Researcher: The target is the transcription termination/antitermination protein NusG from Alphaproteobacteria.

Target sequence: MSDMTSATDPAWSLVQLKPNGLNTALRNLGRQGFEVFVPRHSVTRRVGGRFRDRLEPLFPGYIFVEVGRAASPWRKINSTLGVARLVQFGSGGPAIVASALVEGLMARCNGDGVLEPISEIAPGDMVRISRGPFADFVAKVETIDKDRRVWMLLDLMGRQTRIAVSARDVSAA

Starting binder: MKLTEEDKEVLRELKSELQQFSEMPGGWKEVIDFDDDEADLSDEEKQEIFEEAIEDAFKIIDELLQ

Predicted complex (target, then binder):
């Protein structure tokens, strides 16, 4: 990286969204030709009395926007519908990140932008489920599939039930 | 992966801004979008969801900063 300090590397900015502005910002930034990265993760929420998996932004209210692809990007980004502002260091300019940070986050995400946890979990490991209807249960990992779901047998009242949970929702027991 | 000091400063700023929302009464209204089918959630339930989202975000930020 130090040998590749070229100004040709893409740079990203951190952008604060207006309340309820994510979809509007994505649509309007995309229309203007900006590349946007929104890391997401799977969470389990109670909706209508049932637990459901949902994809939510990892950093609520904030997204990454690639800069340098459009002239005068700061003014255009700040005036985009759904965008509150580019995040700035106090007395400095916009908060510009090197592509290494964004690429590192992307490498932890699947093709849909959903974050995969840094997994130390392998088949045969005992894990504790941290969320959802099976929170606090401890079970042995059977497999981890290509979608990075952790399959396990859970002992429910003397019956073994095979379930899958996101790797982000388990930790070593 | 090696982060520049500027990358780390952005992560610190992001964490600081999320912390400020977490400490603000009703701060979840500024950053969390709830769908219409979530309209029946109480404000207490929405606050709890927000606190979990903040915890998840901080876990990742702290991992990147180490």
């Amino acid at each position: 990286m130090s040998d590749m300090t070229s100004a040709t590397d893409p740079a990203w900015s951190l952008v604060q969204l207006k309340p309820n502005g994510l979809n509007t910002a994505l649509r309007n930034l995309g229309r203007q030709g900006f590349e946007v990265f929104v890391p997401r993760h799977s969470v389990t929420r109670r909706v209508g009395g049932r637990f459901r998996d949902r994809l939510e932004p990892l950093f609520p209210g904030y997204i990454f926007v690639e800069v340098g692809r459009a002239a005068s990007p700061w003014r255009k980004i700040n005036s985009t519908l759904g965008v509150a502002r580019l995040v700035q260091f106090g007395s400095g300019g916009p908060a510009i990140v090197a592509s290494a940070l964004v690429e590192g986050l992307m490498a932890r995400c699947n093709g849909d932008g959903v974050l995969e946890p840094i997994s130390e979990i392998a088949p045969g490991d005992m894990v504790r489920i941290s969320r959802g209807p099976f929170a606090d249960f401890v079970a042995k990992v059977e497999t981890i599939d290509k979608d990075r779901r952790v399959w396990m047998l859970l002992d429910l009242m003397g019956r073994q039930t095979r379930i899958a949970v996101s790797a982000r929702d388990v930790s070593a027991a | 992966m090696k982060l520049t000091e500027e990358d780390k400063e952005v992560l610190r700023e992001l964490k600081s801004e999320l912390q400020q929302f977490s400490e603000m009464p009703g701060g979840w209204k500024e950053v969390i979008d709830f769908d219409d089918d979530e309209a029946d959630l109480s404000d207490e339930e929405k606050q709890e969801i927000f606190e979990e989202a903040i915890e998840d975000a901080f876990k990742i930020i702290d991992e990147l900063l180490q």

Modeller: Every structure and binding outcome here is computed rather than measured.

Researcher: Trial 1 makes E13K and V31L. In binder helix 1, Glu13 grazes target Val87 and Gln88; in helix 2, Val31 rests on target Pro60 and Gly61. What's the predicted effect on binding?

Modeller: Positive, so this becomes the reference, the design to beat. Lys13 packs against target Val87 and Phe89, probably through its long aliphatic stem. Leu31 keeps Pro60 and a backbone hydrogen bond with Gly61. Either swap could be responsible.

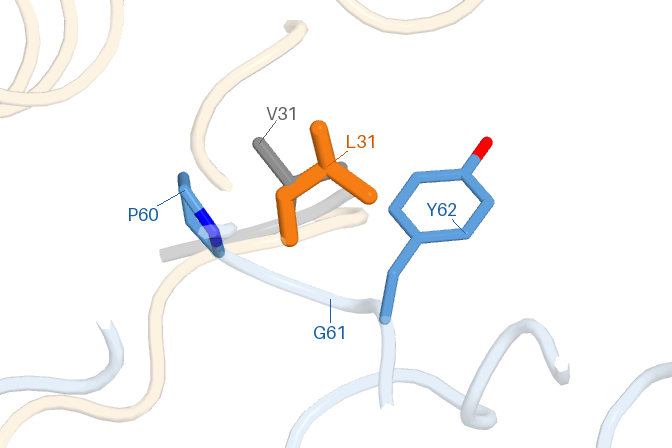
V31L beside target Pro60, Gly61 and Tyr62, with the old side chain gray, the new one orange and target residues blue. Throughout, dashed lines are the polar contacts of just the one model drawn; the text goes by what most predictions agree on, which may be fewer bonds.

Researcher: Trial 2 makes F21Y and E30M. Phe21 brushes target Gln16 and Tyr62, and Glu30 brushes Pro19. Would you anticipate weaker binding?

Modeller: No, comparable binding is anticipated, and the reference stays. Tyr21 hydrogen-bonds to target Gln16 and Met30 settles against Pro19, apparently adding little.

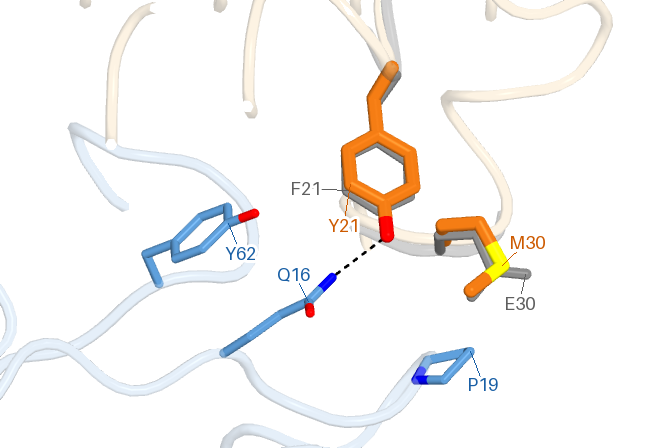
F21Y and E30M with target Gln16, Pro19 and Tyr62.

Researcher: Trial 3 combines L31V with I32K in the following loop. Both old residues lie against target Pro60. Does that weaken or strengthen the association?

Modeller: Neither, as predicted, so neither swap is kept. Val31 retains the backbone bond. Lys32 forms a salt bridge with target Glu56 but approaches positive Arg45, so attraction and repulsion may cancel.

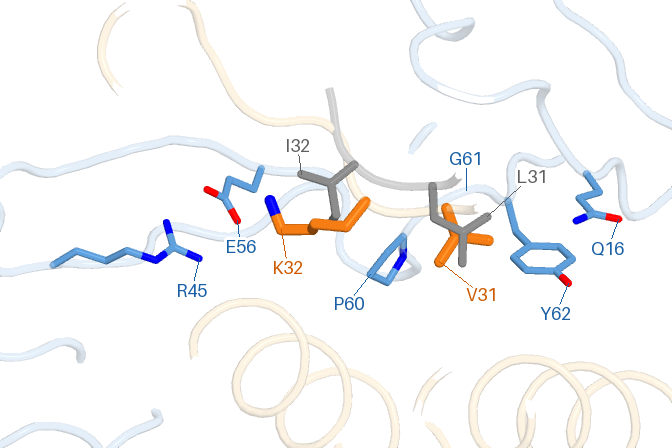
L31V and I32K near target Arg45, Glu56, Pro60 and Gly61.

Researcher: Trial 4 makes E9R, S16A and E38D. Glu9 lies on target Phe89, and Ser16 has no steady partner. Loop residue Glu38 pairs with target Arg45 and Arg54, close to Glu56. What's the effect?

Modeller: Positive in the prediction, and all three enter the reference. Arg9 stays on Phe89, while Ala16 makes no lasting contact. Asp38 keeps Arg54, and binder Glu52 and Asp56 take over Arg45. The shorter acid may help by avoiding negative Glu56, though no swap is isolated.

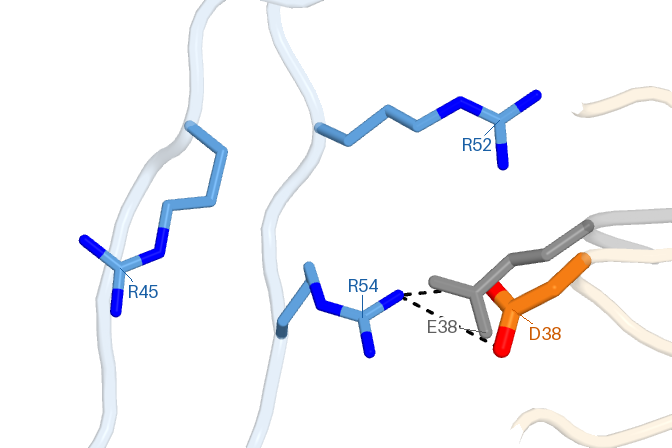
E38D with target Arg45, Arg52 and Arg54.

Researcher: Trial 5 makes E6V and K29Y. Glu6 has no steady contact, and Lys29 skims target Pro19. Would you expect weaker binding?

Modeller: Yes, weaker binding is expected, and both are dropped. Val6 only grazes target Ile96, and Tyr29 finds no partner. Binder Asp33 loses its hydrogen bond to target Asn20 and Leu31 leaves Pro60, so the cost may be indirect.

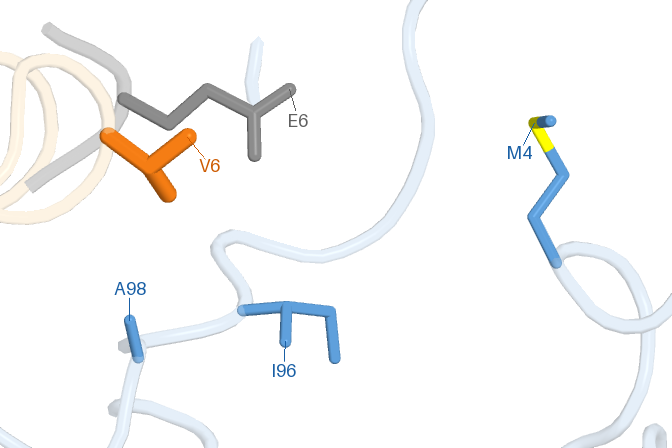
E6V near target Met4, Ile96 and Ala98.

Researcher: Trial 6 changes helix 3 with A53W and I60R. Ala53 lightly touches target Arg45, Glu56 and Pro60; Ile60 sits on Leu58 and Phe59. Weakened or strengthened?

Modeller: Weakened, the prediction says, so the reference holds. Trp53 packs on target Glu56, Pro57 and Pro60, while binder Leu31 loses Pro60 and its backbone bond. Arg60 brings positive charge near target Arg108. Crowding and repulsion are both plausible.

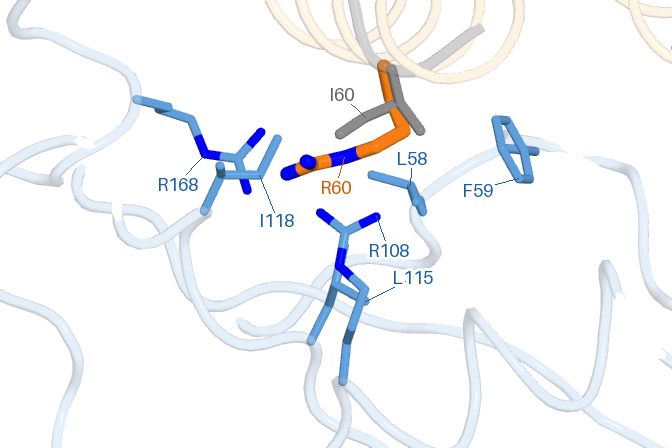
I60R with target Leu58, Phe59, Arg108 and Leu115.

Researcher: Trial 7 makes E6K, L41A and E63K. Glu6 has no regular partner, loop residue Leu41 packs against target Val47 and Arg52, and Glu63 grazes Arg108. What's the effect?

Modeller: Negative, as modelled, and none is kept. Lys6 reaches target Ile96, but Ala41 hardly meets Val47 and Lys63 makes no stable contact. Lost packing may contribute, as may added positive charge against an arginine-rich surface.

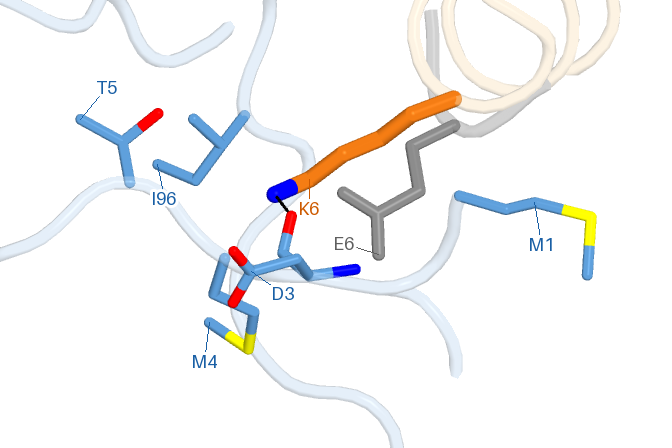
E6K with target Asp3, Met4 and Ile96.

Researcher: Trial 8 makes L18W and F34W. Leu18, in helix 1, rests on target Tyr62, and loop residue Phe34 on Arg54. Would you anticipate weaker binding?

Modeller: Yes, much weaker binding is anticipated, so both are discarded. Trp18 spreads over target Phe59, Pro60 and Tyr62, while Trp34 trades Arg54 for a backbone bond to Asn20. Binder Val10 loses some packing, suggesting the bulk unsettles helix 1.

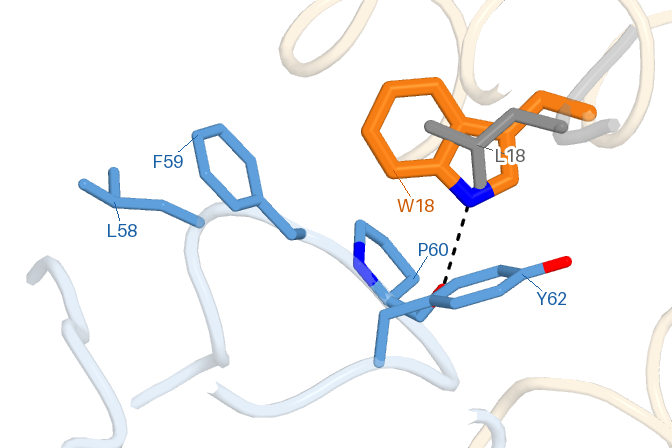
L18W against target Phe59, Pro60 and Tyr62.

Researcher: Trial 9 makes L31A and D56L. Leu31 covers target Pro60 and Gly61. Asp56, in helix 3, touches target His41 and pairs with Arg45, near Glu56. Does the association weaken or strengthen?

Modeller: It is predicted to weaken sharply, and the reference stays. Ala31 keeps the backbone bond but covers less. Leu56 packs on target His41 and Leu58, which probably cannot repay the lost salt bridge.

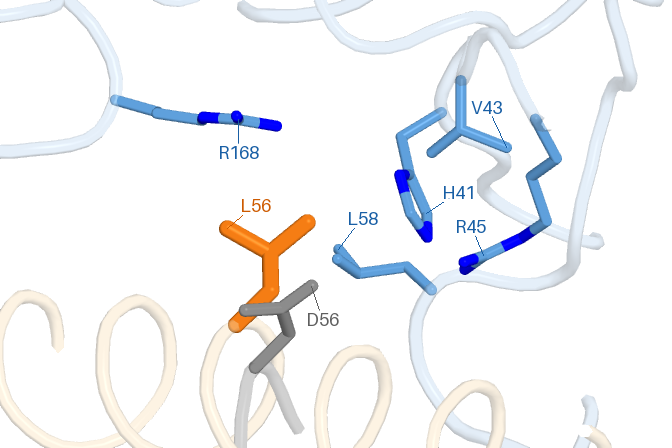
D56L with target His41, Arg45 and Leu58.

Researcher: Trial 10 makes E30D, L31I and D37E. Glu30 skims target Leu17 and Pro19, Leu31 covers Pro60 and Gly61, and Asp37's backbone bonds to Arg52. What's the effect?

Modeller: Negative in the model, so none carries forward. Asp30 and Ile31 keep the same partners, while Glu37 loses the bond to target Arg52. Such small differences don't clearly explain the result.

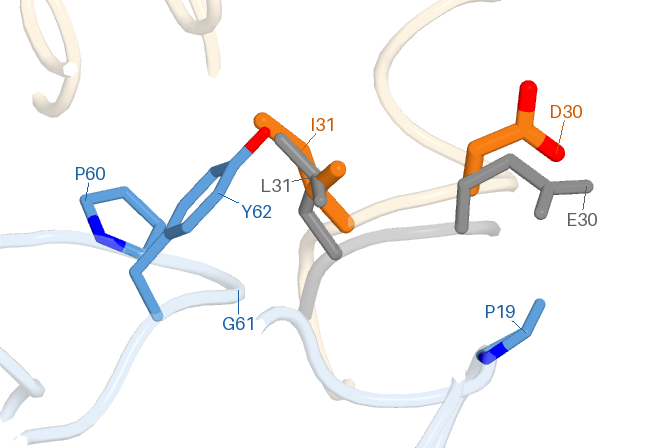
L31I and E30D with target Pro19, Pro60 and Gly61.

Researcher: Trial 11 makes V10W and E17Y in helix 1. Val10 nestles among target Leu14, Phe89, Ala95 and Val97. Glu17 hydrogen-bonds to Tyr62 and pairs with Arg85. Would you expect weaker binding?

Modeller: Yes, far weaker binding is expected, and both are dropped. Trp10 reaches target Phe64 and Leu101, while binder Asp7 loses its bond to target Ala98, perhaps because the ring displaces the helix. Tyr17 gains packing but gives up both polar links.

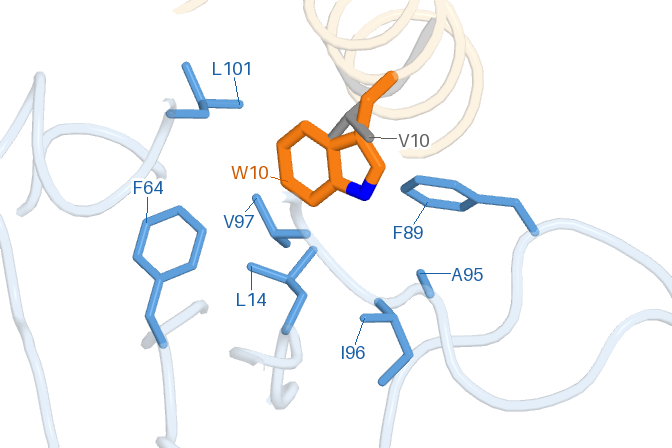
V10W among target Leu14, Phe64, Phe89 and Leu101, with the old binder laid onto the new pose.

Researcher: Trial 12 makes L11A, E17D and I49V. Leu11 lies on target Leu101, Glu17 links Tyr62 and Arg85, and Ile49, in helix 3, meets Val47 and Arg54. Weakened or strengthened?

Modeller: Greatly weakened, by the prediction, leaving the reference unchanged. Ala11 loses contact, Val49 merely brushes target Arg45, and Asp17 keeps Tyr62 but misses Arg85. All three seem to lack reach.

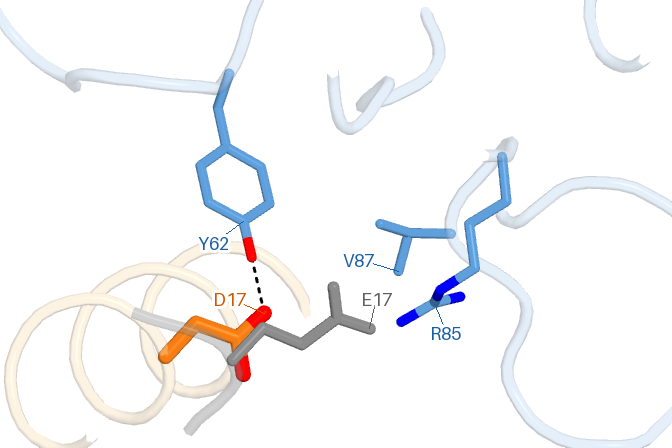
E17D with target Tyr62, Arg85 and Val87.

Researcher: Trial 13 makes D7L, R9I and D56Q. Asp7 bonds to target Ala98's backbone and touches Leu101, Arg9 lies on Phe89, and Asp56 meets His41 and Arg45. What's the effect?

Modeller: Strongly negative, as computed, so none is kept. The new residues still pack on Leu101, Phe89 and His41, but the Ala98 bond and Asp56's salt bridge disappear. Those aspartates likely provide anchoring that packing cannot replace.

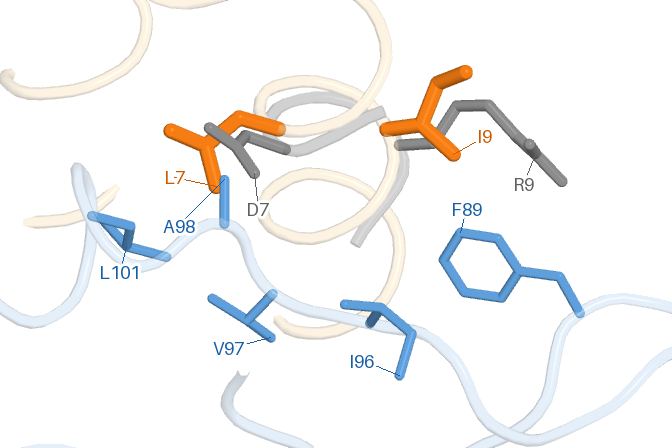
D7L and R9I with target Phe89, Ala98 and Leu101.

Researcher: Trial 14 makes L11Q, L18F and E52D. Leu11 touches target Leu101, Leu18 touches Tyr62, and Glu52, in helix 3, pairs with Arg45. Would you anticipate weaker binding?

Modeller: Yes, far weaker binding is anticipated, and the reference holds. Phe18 adds target Phe59, but Gln11 loses contact, Asp52 loses Arg45, and the binder shifts position. Both lost anchors and added bulk could contribute.

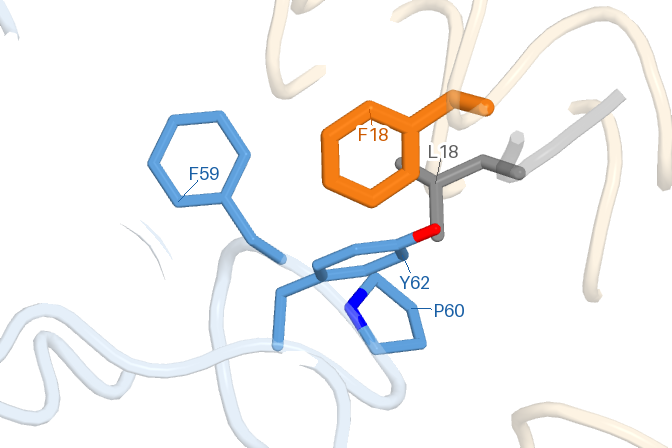
L18F beside target Phe59, Pro60 and Tyr62.

Researcher: Trial 15 makes V10I, L31Q and E52L. Val10 occupies the hydrophobic patch by target Phe89, Leu31 covers Pro60 and Gly61, and Glu52 pairs with Arg45. Does the association weaken or strengthen?

Modeller: It weakens in the prediction, so these are set aside. Ile10 adds target Ile96, and Gln31 hydrogen-bonds to Pro60's backbone. However, binder positions 52 and 56 both lose Arg45, and Asp38 picking it up may not compensate.

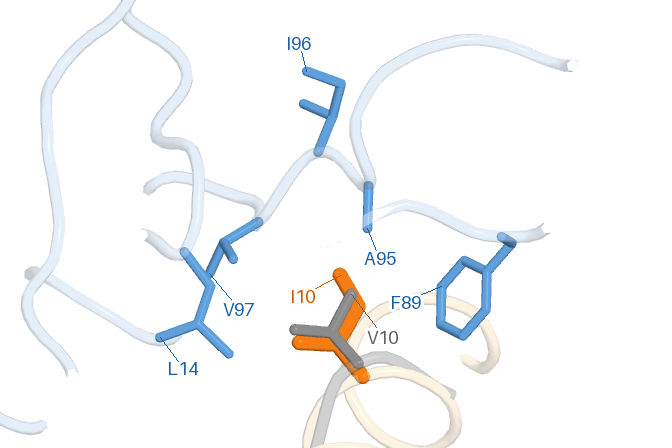
V10I among target Leu14, Phe89, Ala95, Ile96 and Val97.

Researcher: Trial 16 makes I32M, F58I and I60F. Ile32 grazes target Asn20 and Pro60, Phe58 has no steady partner, and Ile60 sits on Leu58 and Phe59. What's the effect?

Modeller: Positive, as predicted, giving a new reference. Phe60 keeps both partners and extends to target Leu105, Arg108 and Leu115. Met32 packs on target Glu56, while Ile58 stays out of contact. The ring plausibly fills a largely hydrophobic patch, though its share isn't isolated.

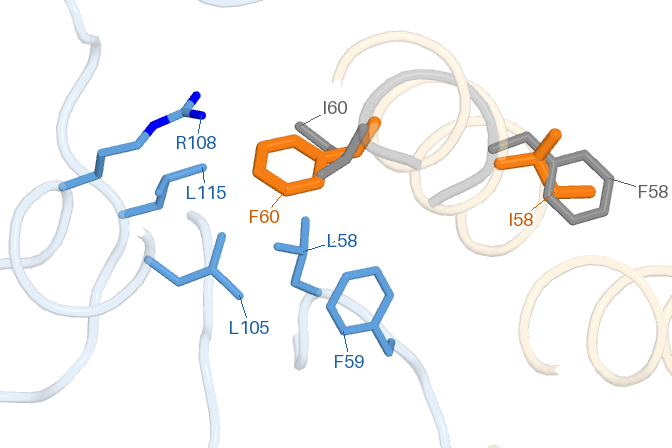
I60F and F58I with target Leu58, Phe59, Leu105, Arg108 and Leu115.

Researcher: Trial 17 makes L18K and L41V. Leu18 rests on target Tyr62, and Leu41 on Arg52. Would you expect weaker binding?

Modeller: Yes, much weaker binding is expected, and both are dropped. Val41 moves to target Val47. Lys18 reaches target Phe59 and bonds to Pro60's backbone, but puts charge among nonpolar groups. Like tryptophan and phenylalanine, it may fit less well than compact leucine, though each comes with other swaps.

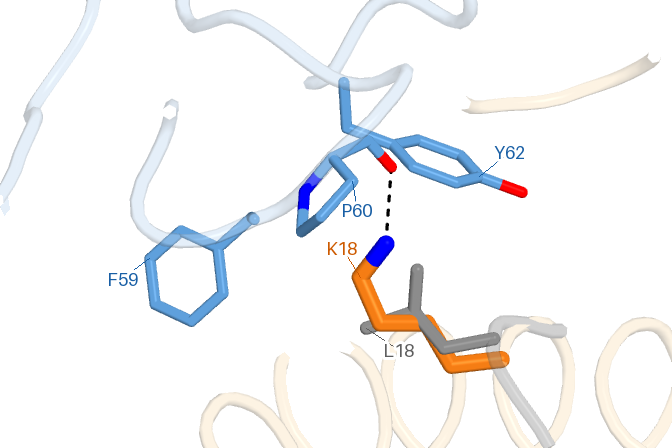
L18K with target Phe59, Pro60 and Tyr62.

Researcher: Trial 18 makes R9H, L11V and D33H. Arg9 lies on target Phe89, Leu11 now only grazes Leu101, and loop residue Asp33 bonds to Asn20's backbone. Weakened or strengthened?

Modeller: Weakened, as modelled, so the reference stays. His9 keeps Phe89 and Val11 packs on Leu101. His33 loses the hydrogen bond, which may loosen the loop, since binder Asp40 and Leu41 also lose contacts.

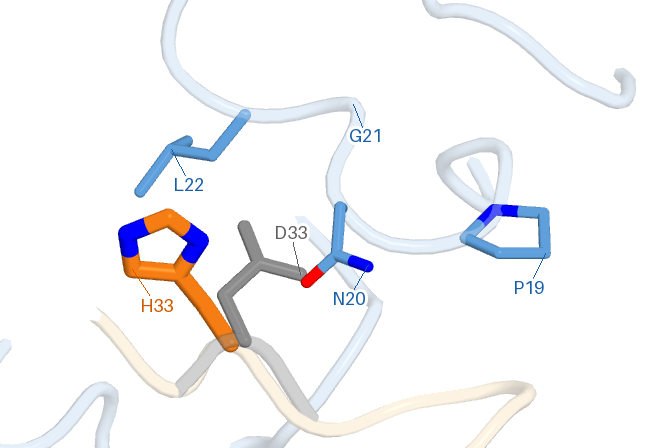
D33H near target Pro19, Asn20, Gly21 and Leu22.

Researcher: Trial 19 makes L11Y, F34L and I54L. Leu11 skims target Leu101, Phe34 lies on Arg54, and Ile54, in helix 3, touches Pro60. What's the effect?

Modeller: Strongly negative in the prediction, and none is kept. Tyr11 packs on Leu101 and Leu54 keeps Pro60, but Leu34 exchanges Arg54 for a backbone bond to target Asn20. Binder Leu31 loses Pro60 and its bond to Gly61, suggesting a costly loop rearrangement.

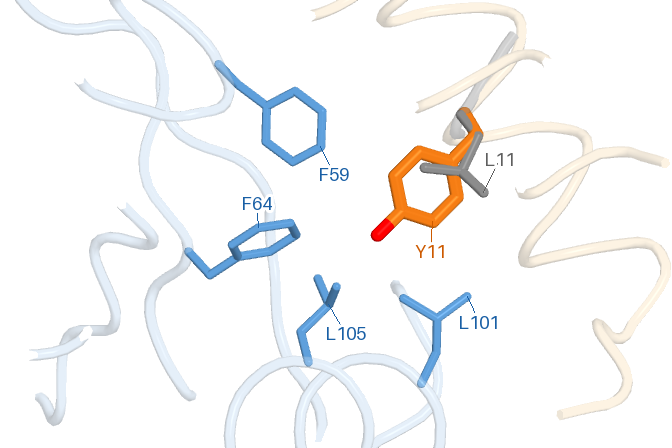
L11Y with target Phe59, Phe64, Leu101 and Leu105.

Researcher: Which design is best overall?

Modeller: The reference from trial 16, carrying E9R, E13K, S16A, V31L, I32M, E38D, F58I and I60F. It is predicted to bind far better than the start, with a confidently modelled interface.

Final binder: MKLTEEDKRVLRKLKAELQQFSEMPGGWKELMDFDDDDADLSDEEKQEIFEEAIEDAIKFIDELLQ

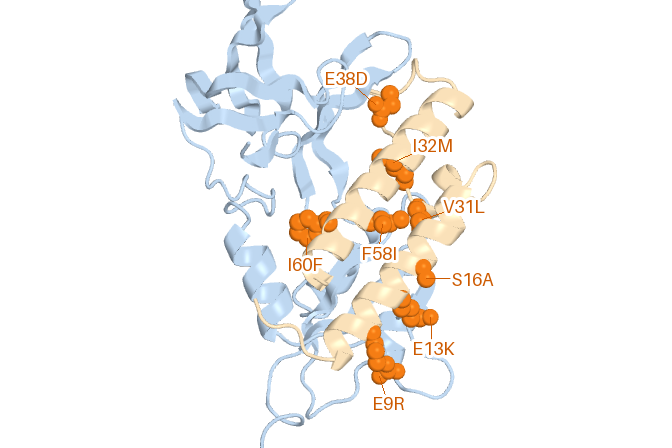
The final complex, with the target pale blue, the binder pale orange and side chains that differ from the start as orange spheres.

Researcher: What does this target want from a binder?

Modeller: The predictions favor moderately sized hydrophobic residues along helix 1: Val10 by target Phe89, Leu14 and Leu18 on target Tyr62, and Leu11 toward Leu101. Binder position 31 suits leucine or valine, with its backbone bonded to target Gly61. The favored design also has Lys13 on target Phe89, Phe34 on Arg54, and Phe60 between Leu58 and Leu115.

Around that packing, they favor acids. Binder Asp7 and Asp33 bond to the target backbone, Glu17 reaches target Tyr62 and Arg85, and Asp38, Asp40, Glu52 and Asp56 meet the target's arginine-rich stretch.

They disfavor neutralizing those anchors, shortening Glu17 or Glu52, placing large rings at binder positions 10, 11 or 18, and putting positive charge at 18 or 60. Because the swaps come in groups, each preference remains an inference.